# Helix 2 of a minibinder against a bacterial DUF1822 domain-containing protein

The target was a DUF1822 domain-containing protein from Bacteria.

Target sequence: MYNFEIFADYHQFYLMDDEKEPNYPSDVTELDCSNMAMVAPYIVAVYTARNMTVPVTIRINNIDPGANLDEWDHVVECSVDVPSGRLVVIGCTDYLPDAQRLEMQPGVYQVRLCYGNLDTLSDDDLDGDDYYVIDLWLGQMQELKVLKQWQNAPYVS

Starting binder sequence: MDEEFLEAVEERIREYQRMLDDLARLAKDENLSKKERKKYAWLFELKHYEFLRYLEEVRKEIYRRLFGEDEDR

Predicted structure:
Amino acid sequence: MYNFEIFADYHQFYLMDDEKEPNYPSDVTELDCSNMAMVAPYIVAVYTARNMTVPVTIRINNIDPGANLDEWDHVVECSVDVPSGRLVVIGCTDYLPDAQRLEMQPGVYQVRLCYGNLDTLSDDDLDGDDYYVIDLWLGQMQELKVLKQWQNAPYVS
Amino acid sequence: MDEEFLEAVEERIREYQRMLDDLARLAKDENLSKKERKKYAWLFELKHYEFLRYLEEVRKEIYRRLFGEDEDR
Repeated sequence: MYNFEIFADYHQFYLMDDEKEPNYPSDVTELDCSNMAMVAPYIVAVYTARNMTVPVTIRINNIDPGANLDEWDHVVECSVDVPSGRLVVIGCTDYLPDAQRLEMQPGVYQVRLCYGNLDTLSDDDLDGDDYYVIDLWLGQMQELKVLKQWQNAPYVS
Repeated sequence: MDEEFLEAVEERIREYQRMLDDLARLAKDENLSKKERKKYAWLFELKHYEFLRYLEEVRKEIYRRLFGEDEDR
């Protein structure tokens, strides 16, 4: 279990392979905002409720640890290919050489992004108790899907 | 320098600038609800960073064309 304090500048941080060239997700839409995540080859962009430093927990598991959806405000599943066996955890404006690398078995990982306390934000969205827990386990590539949608998100009609 | 390349870059830059200007205007439009303005502000932030990434890719490509040397990508 790894705990981070990540400056989510521009409302985002990344999980990406250490060796493949970054192929940052592009052509972002309102749907991607409501999904609070976007994927591309070898990278997951996690979109955060605050454009501030946020607590992030990453767990690397042998098998699917399961999740109780009632505990979370928002839950997304996707996948990321980590052929280097090193996962970079980085805010989008952080200095890449200084970013932490998590060592893991090389391969494709299923990813579950869990978003907590999203409704604790101040009126200006600068303060809050929002936090992010990410589970990874070996698996196969899958398309991003939202298992639980944050109901009070500004992007949900 | 390839005229078609430069024209494509210029067109893409204008497209980004228009999108960002529209989102910034909507994020401040007092005729919209607070929730709607917040939606456009968040999308503006994501698009703004996307534009900065695009500009960096253009800079790398211009350098490559002028000097024939690859930079970190």

The structures and every effect on binding described here were computed, by scoring interfaces in predicted models, and none was measured.

## Lysines along helix 2

The first variant combined Lys35Tyr, Lys38Leu and Lys47Asp on the starting design, which served as the template. In the template, Lys35 hydrogen-bonded to the backbone of the target's Ala153 and packed on its Pro154, Lys38 formed a salt bridge with the target's Asp125, and Lys47 lay against the target's Val28. The combination is computed to be strongly unfavorable, and the template was kept. The model gave no reliable placement for the variant, so its new contacts cannot be described. The loss of positive charge opposite an acidic part of the target probably contributed, but the three mutations were not separated.

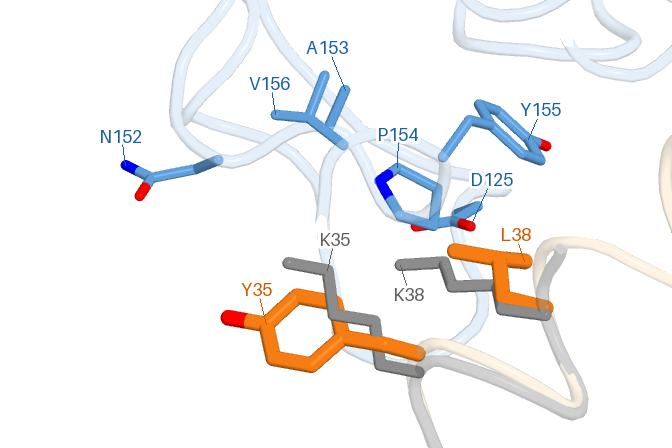
Close-up of Lys35Tyr and Lys38Leu laid onto the earlier design's pose, with the old side chains in gray, the new ones in orange and target residues Asp125, Asn152, Ala153, Pro154, Tyr155 and Val156 in blue. These views use one predicted model apiece and draw its polar contacts as dashes; some don't hold up in repeat predictions, and the text doesn't count them.

## Position 43, facing the target's Val28 and Cys33

The next variant carried a single mutation, Leu43Phe. Leu43 had packed on the target's Val28 and Cys33. The variant is expected to be a stronger binder, and Phe43 was carried forward. It kept both contacts and added the target's Thr29 and Tyr155, although binder Lys39 lost its salt bridge with the target's Glu30. The larger aromatic side chain probably covered more of this mostly nonpolar patch.

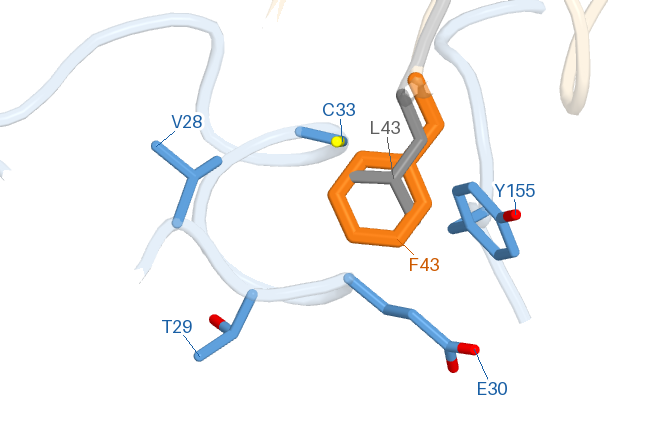
Close-up of Leu43Phe with target residues Val28, Thr29, Glu30, Cys33 and Tyr155.

Phe43Asp was then tried together with Leu52Val and Arg53Asn. Phe43 had the contacts just described, Leu52 only grazed the target's Tyr10, and Arg53 packed on the target's Tyr24. Predicted affinity decreased greatly, and the template stayed unchanged. Asp43 hydrogen-bonded to the target's Tyr155 but no longer reached Val28, Thr29 or Cys33, while Val52 and Asn53 had no steady contact. A short, charged side chain seems ill suited to the patch that Phe43 covered, though the other two mutations may have added to the loss.

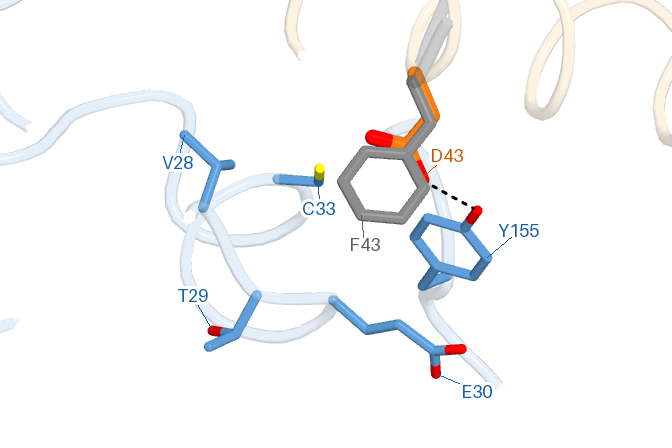
Close-up of Phe43Asp with target residues Val28, Thr29, Glu30, Cys33 and Tyr155.

## Positions 39 and 40, beside the target's Tyr155

Another variant joined Lys39Asn, Tyr40His and Arg53Gln. Lys39 had packed on the target's Pro154 and Tyr155, Tyr40 on Tyr155, and Arg53 on the target's Tyr24. Together the mutations are predicted to improve binding, and all three entered the template. Asn39 and Gln53 kept the earlier packing. The binder's backbone at position 39 now hydrogen-bonded to the target's Tyr155, as did the His40 side chain. These added polar contacts may explain the gain, which cannot be assigned to any one mutation.

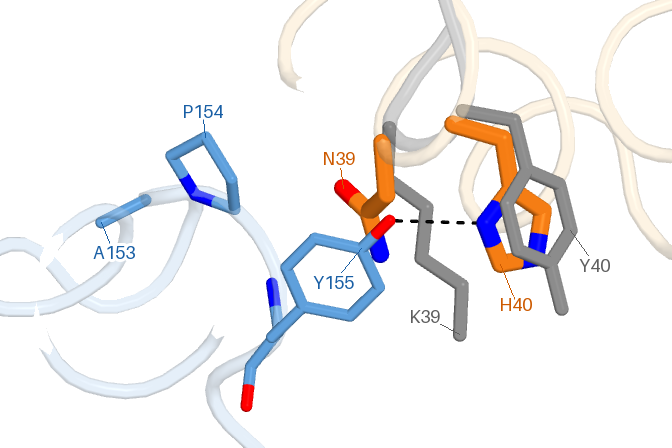
Close-up of Lys39Asn and Tyr40His with target residues Ala153, Pro154 and Tyr155.

## Positions 42 and 49, along the middle of the helix

Trp42Phe and Tyr49Met were introduced as a pair. Trp42 had packed on the target's His11, Cys33, Tyr47 and Pro154, with hydrogen bonds to His11 and to the backbone of Thr48. Tyr49 had packed on the target's Tyr10 and Cys92 and hydrogen-bonded to the Cys92 backbone. The pair made a better predicted binder and was carried forward. Phe42 kept His11, Cys33 and Pro154 but gave up both hydrogen bonds, whereas Met49 kept its packing and added the target's Gln12. Elsewhere, Gln53 gained a hydrogen bond to the target's Tyr14. The direct contacts at 42 and 49 do not clearly account for the improvement.

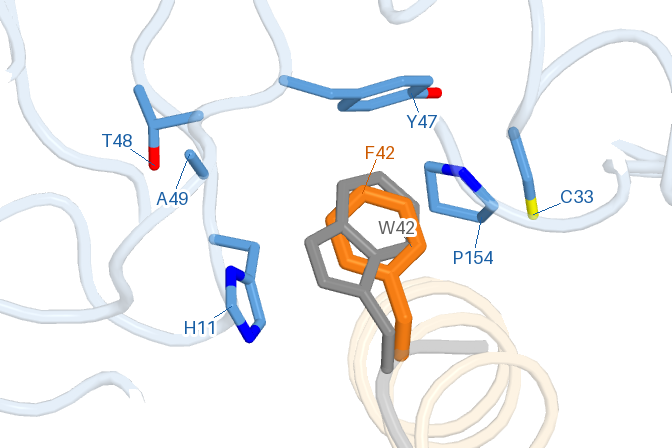
Close-up of Trp42Phe with target residues His11, Cys33, Tyr47, Thr48, Ala49 and Pro154.

The following variant placed His40Tyr, Phe42Tyr and His48Phe on this template. His40 had hydrogen-bonded to and packed on the target's Tyr155, Phe42 had packed on His11, Cys33 and Pro154, and His48 on Tyr10. Predicted affinity was essentially unchanged, so the template was retained. Tyr42 added a hydrogen bond to the target's Thr48 backbone, Tyr40 hardly met Tyr155, and Phe48 still packed on Tyr10. The gain at 42 may have been offset by the loss at 40.

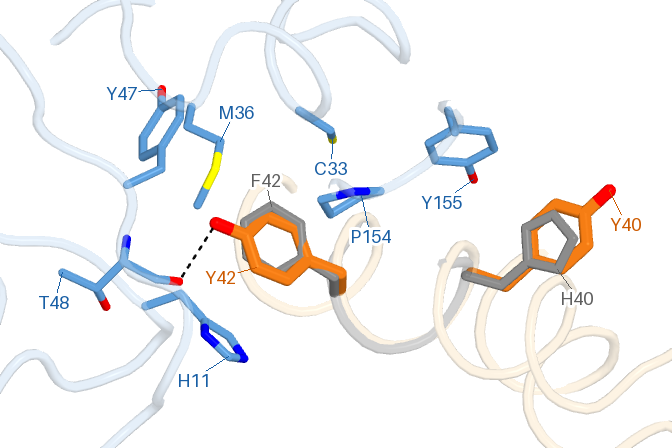
Close-up of Phe42Tyr and His40Tyr with target residues His11, Cys33, Met36, Tyr47, Thr48, Pro154 and Tyr155.

## Position 46, over the target's Val28 and Tyr47

His40Asp, Glu45Asp and Leu46Asn were tested together. His40 held the target's Tyr155, Glu45 packed on Tyr10 and His11 and hydrogen-bonded to Asn51, and Leu46 packed on Val28 and Tyr47. This variant is expected to be a much weaker binder, and none of its mutations was kept. Asp40 nearly lost Tyr155, and Asp45 exchanged its Asn51 hydrogen bond for one to His11. Asn46 retained its packing and even hydrogen-bonded to Tyr47. Polarity at a largely nonpolar spot may have been costly, but the mutations were not tested apart.

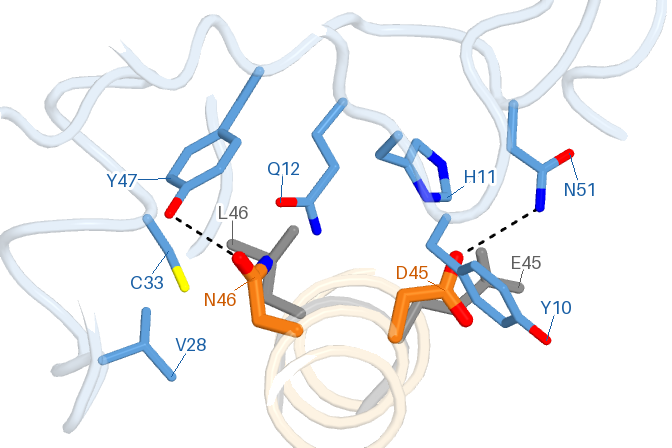
Close-up of Leu46Asn and Glu45Asp with target residues Tyr10, His11, Gln12, Val28, Cys33, Tyr47 and Asn51.

Leu46Met tested the same position alone, starting from the Leu46 packing on the target's Val28 and Tyr47. It is computed to be neutral, and Leu46 remained. Met46 also reached the target's His11 and Gln12, but binder Met49 lost its Gln12 contact. One flexible nonpolar side chain appears to have served about as well as another.

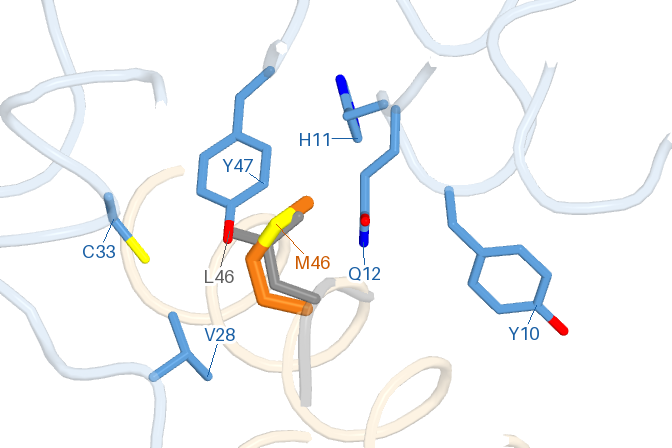
Close-up of Leu46Met with target residues Tyr10, His11, Gln12, Val28, Cys33 and Tyr47.

## Positions 34 and 53, toward opposite edges

Lys34Leu, Lys47Arg and Gln53Asn formed the next variant. Lys34 had a salt bridge with the target's Asp123, Lys47 hydrogen-bonded to the backbone of Val28, and Gln53 hydrogen-bonded to Tyr14 while packing on Tyr24. The variant was predicted to bind about as well as the template, which was not updated. Leu34 made no steady contact, but Arg47 and Asn53 preserved the contacts of the residues they replaced. Those conservative exchanges may explain why little changed.

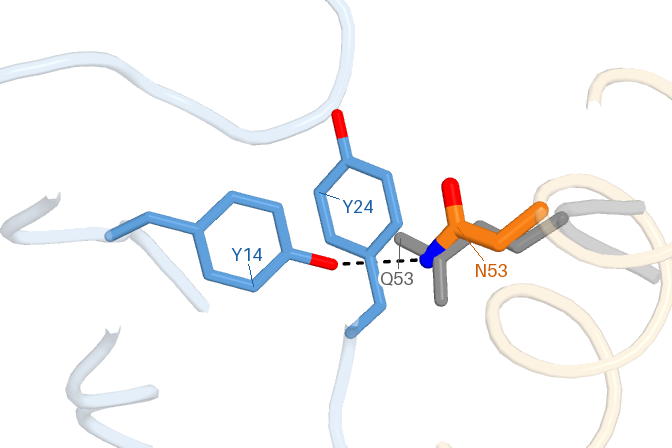
Close-up of Gln53Asn with target residues Tyr14 and Tyr24.

Lys34Arg was then examined alone, again replacing the salt bridge partner of the target's Asp123. No meaningful change in affinity was predicted, and Lys34 stayed. Arg34 hydrogen-bonded to the backbone of Asp123 instead. Keeping a positive charge beside this acidic residue plausibly preserved the interaction.

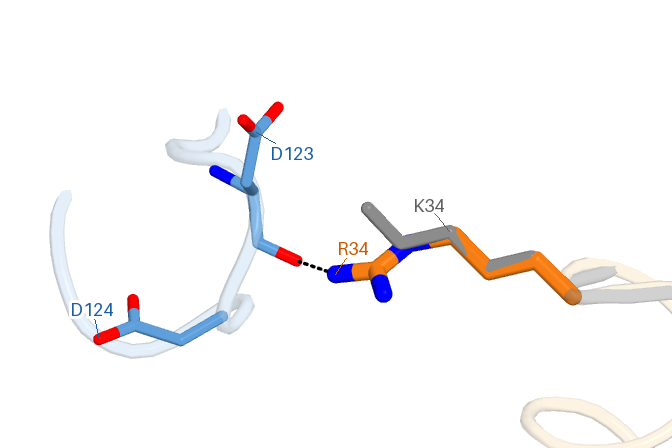
Close-up of Lys34Arg with target residues Asp123 and Asp124.

## Positions 38, 42 and 46 together

One variant combined Lys38Thr, Phe42Ala and Leu46Lys. Lys38 had bridged to the target's Asp125 and hydrogen-bonded to the Asp123 backbone, Phe42 packed on His11, Cys33 and Pro154, and Leu46 on Val28 and Tyr47. The set is predicted to impair binding severely, and it was dropped. Thr38 had no steady contact and Ala42 kept only Pro154, while Lys46 still packed on Val28 and Tyr47 and added Cys33. Lost charge pairing and lost aromatic bulk are likely causes, in unknown proportion.

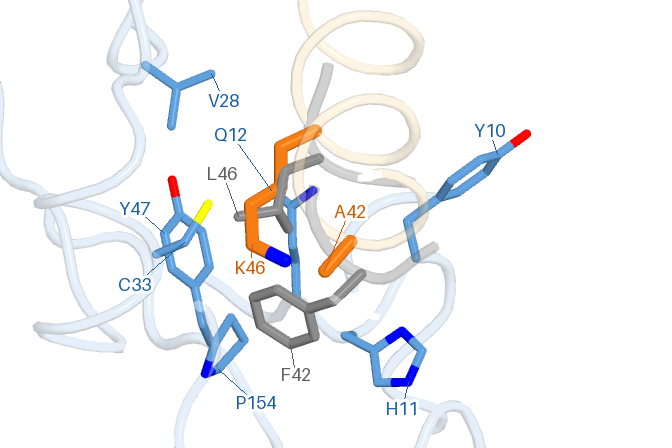
Close-up of Leu46Lys and Phe42Ala with target residues Tyr10, His11, Gln12, Val28, Cys33, Tyr47 and Pro154.

## Position 45, near the target's Tyr10 and His11

Lys34Ser, Glu45Tyr and Gln53Thr came next. The residues replaced were the partner of the target's Asp123, the side chain packed on Tyr10 and His11 with a hydrogen bond to Asn51, and the one touching Tyr14 and Tyr24. The computed effect was negligible, and the template stood. Tyr45 and Thr53 kept their packing but not their hydrogen bonds, and Ser34 had no steady contact. The retained packing may have been enough to hold affinity level.

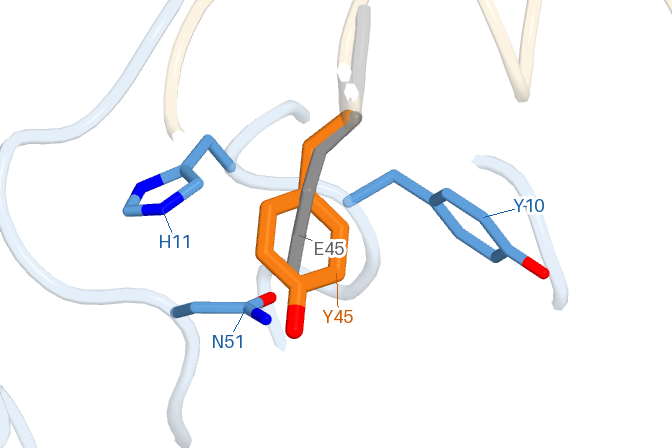
Close-up of Glu45Tyr with target residues Tyr10, His11 and Asn51.

A further variant held Asn39Lys, Phe42Tyr and Glu45Asp. Asn39 had packed on the target's Pro154 and Tyr155 with hydrogen bonds to Tyr155, Phe42 on His11, Cys33 and Pro154, and Glu45 on Tyr10 and His11 with a hydrogen bond to Asn51. It was neither a better nor a poorer predicted binder, and the template was left alone. Packing persisted at all three positions. Tyr42 gained a hydrogen bond to the Thr48 backbone, which may have balanced those lost at 39 and 45.

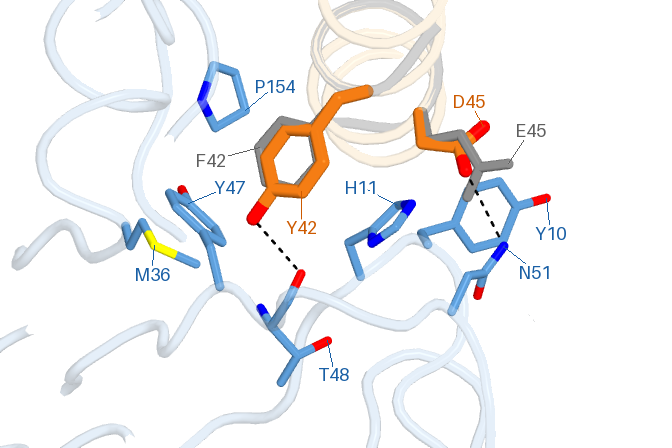
Close-up of Phe42Tyr and Glu45Asp with target residues Tyr10, His11, Met36, Tyr47, Thr48, Asn51 and Pro154.

Glu45Pro was paired with Leu52Ser, replacing the same Glu45 contacts and a leucine that only grazed the target's Tyr10. Predicted affinity held steady, and neither mutation was adopted. Pro45 still packed on Tyr10 and His11 without the Asn51 hydrogen bond, and Ser52 had no steady contact. The surviving packing may explain the result, but proline often disrupts helices, so this neutral prediction deserves caution.

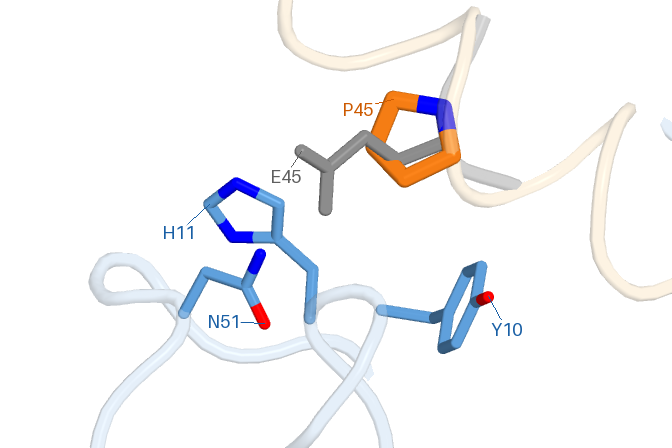
Close-up of Glu45Pro with target residues Tyr10, His11 and Asn51.

## Position 60 and a return to position 40

Lys60Leu removed a salt bridge with the target's Glu21. The mutation is expected to leave binding nearly unchanged, and Lys60 was retained. Leu60 made no steady contact, which suggests that this charge pair contributed little.

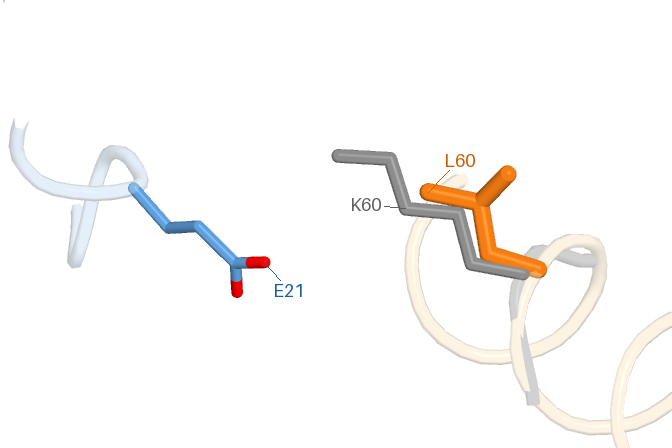
Close-up of Lys60Leu with target residue Glu21.

Lys34Leu, His40Lys and Leu52Tyr were also combined. Lys34 paired with the target's Asp123, His40 hydrogen-bonded to and packed on Tyr155, and Leu52 barely met Tyr10. The combination is computed to be unfavorable, and the template was unchanged. Leu34 packed on Asp123, Lys40 only skimmed Tyr155, and Tyr52 found no steady contact. Loss of the aromatic His40 may have mattered, but its share was not isolated.

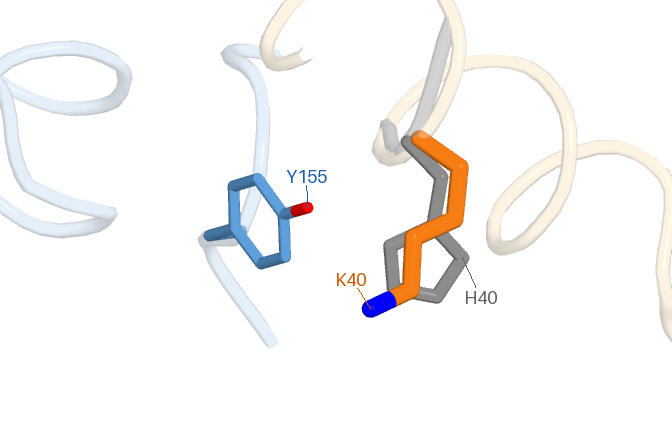
Close-up of His40Lys with target residue Tyr155.

## The final sequence

The best design was the template carrying Leu43Phe, Lys39Asn, Tyr40His, Arg53Gln, Trp42Phe and Tyr49Met. It is predicted to bind far better than the starting design.

Final binder sequence: MDEEFLEAVEERIREYQRMLDDLARLAKDENLSKKERKNHAFFFELKHMEFLQYLEEVRKEIYRRLFGEDEDR

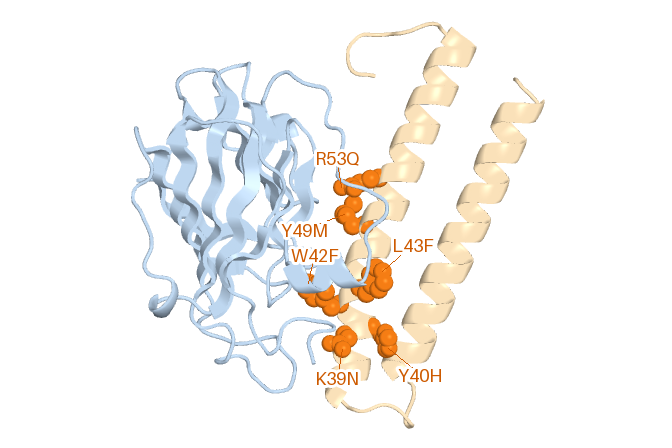
The whole final complex, with the target in pale blue, the binder in pale orange and the side chains that differ from the start as orange spheres.

## What this target wants from a binder

The predictions favor a helix whose nonpolar center is flanked by positive charge. The clearest single lesson is at position 43, where phenylalanine surpassed leucine against the target's Val28, Thr29, Cys33 and Tyr155. Aspartate there belonged to a much poorer combination. Position 42 favors an aromatic: phenylalanine arrived in an improved pair and tyrosine was tolerated, whereas alanine appeared in a much weaker variant. At 46, leucine and methionine were equivalent, and asparagine and lysine are best avoided, although both were tested only in combinations.

Lysine at 38 suits the target's Asp123 and Asp125, as both variants lacking it fared far worse, though never with that mutation alone. Histidine at 40 can engage Tyr155. Tyrosine was tolerated there within a neutral set, while aspartate and lysine occurred only in poorer ones. Methionine at 49 is favored as part of a pair.

Positions 34, 45 and 60 look more permissive, as does 53 once it held glutamine. Salt bridges at 34 and 60 could be lost with little predicted cost, so a visible contact is not necessarily an important one.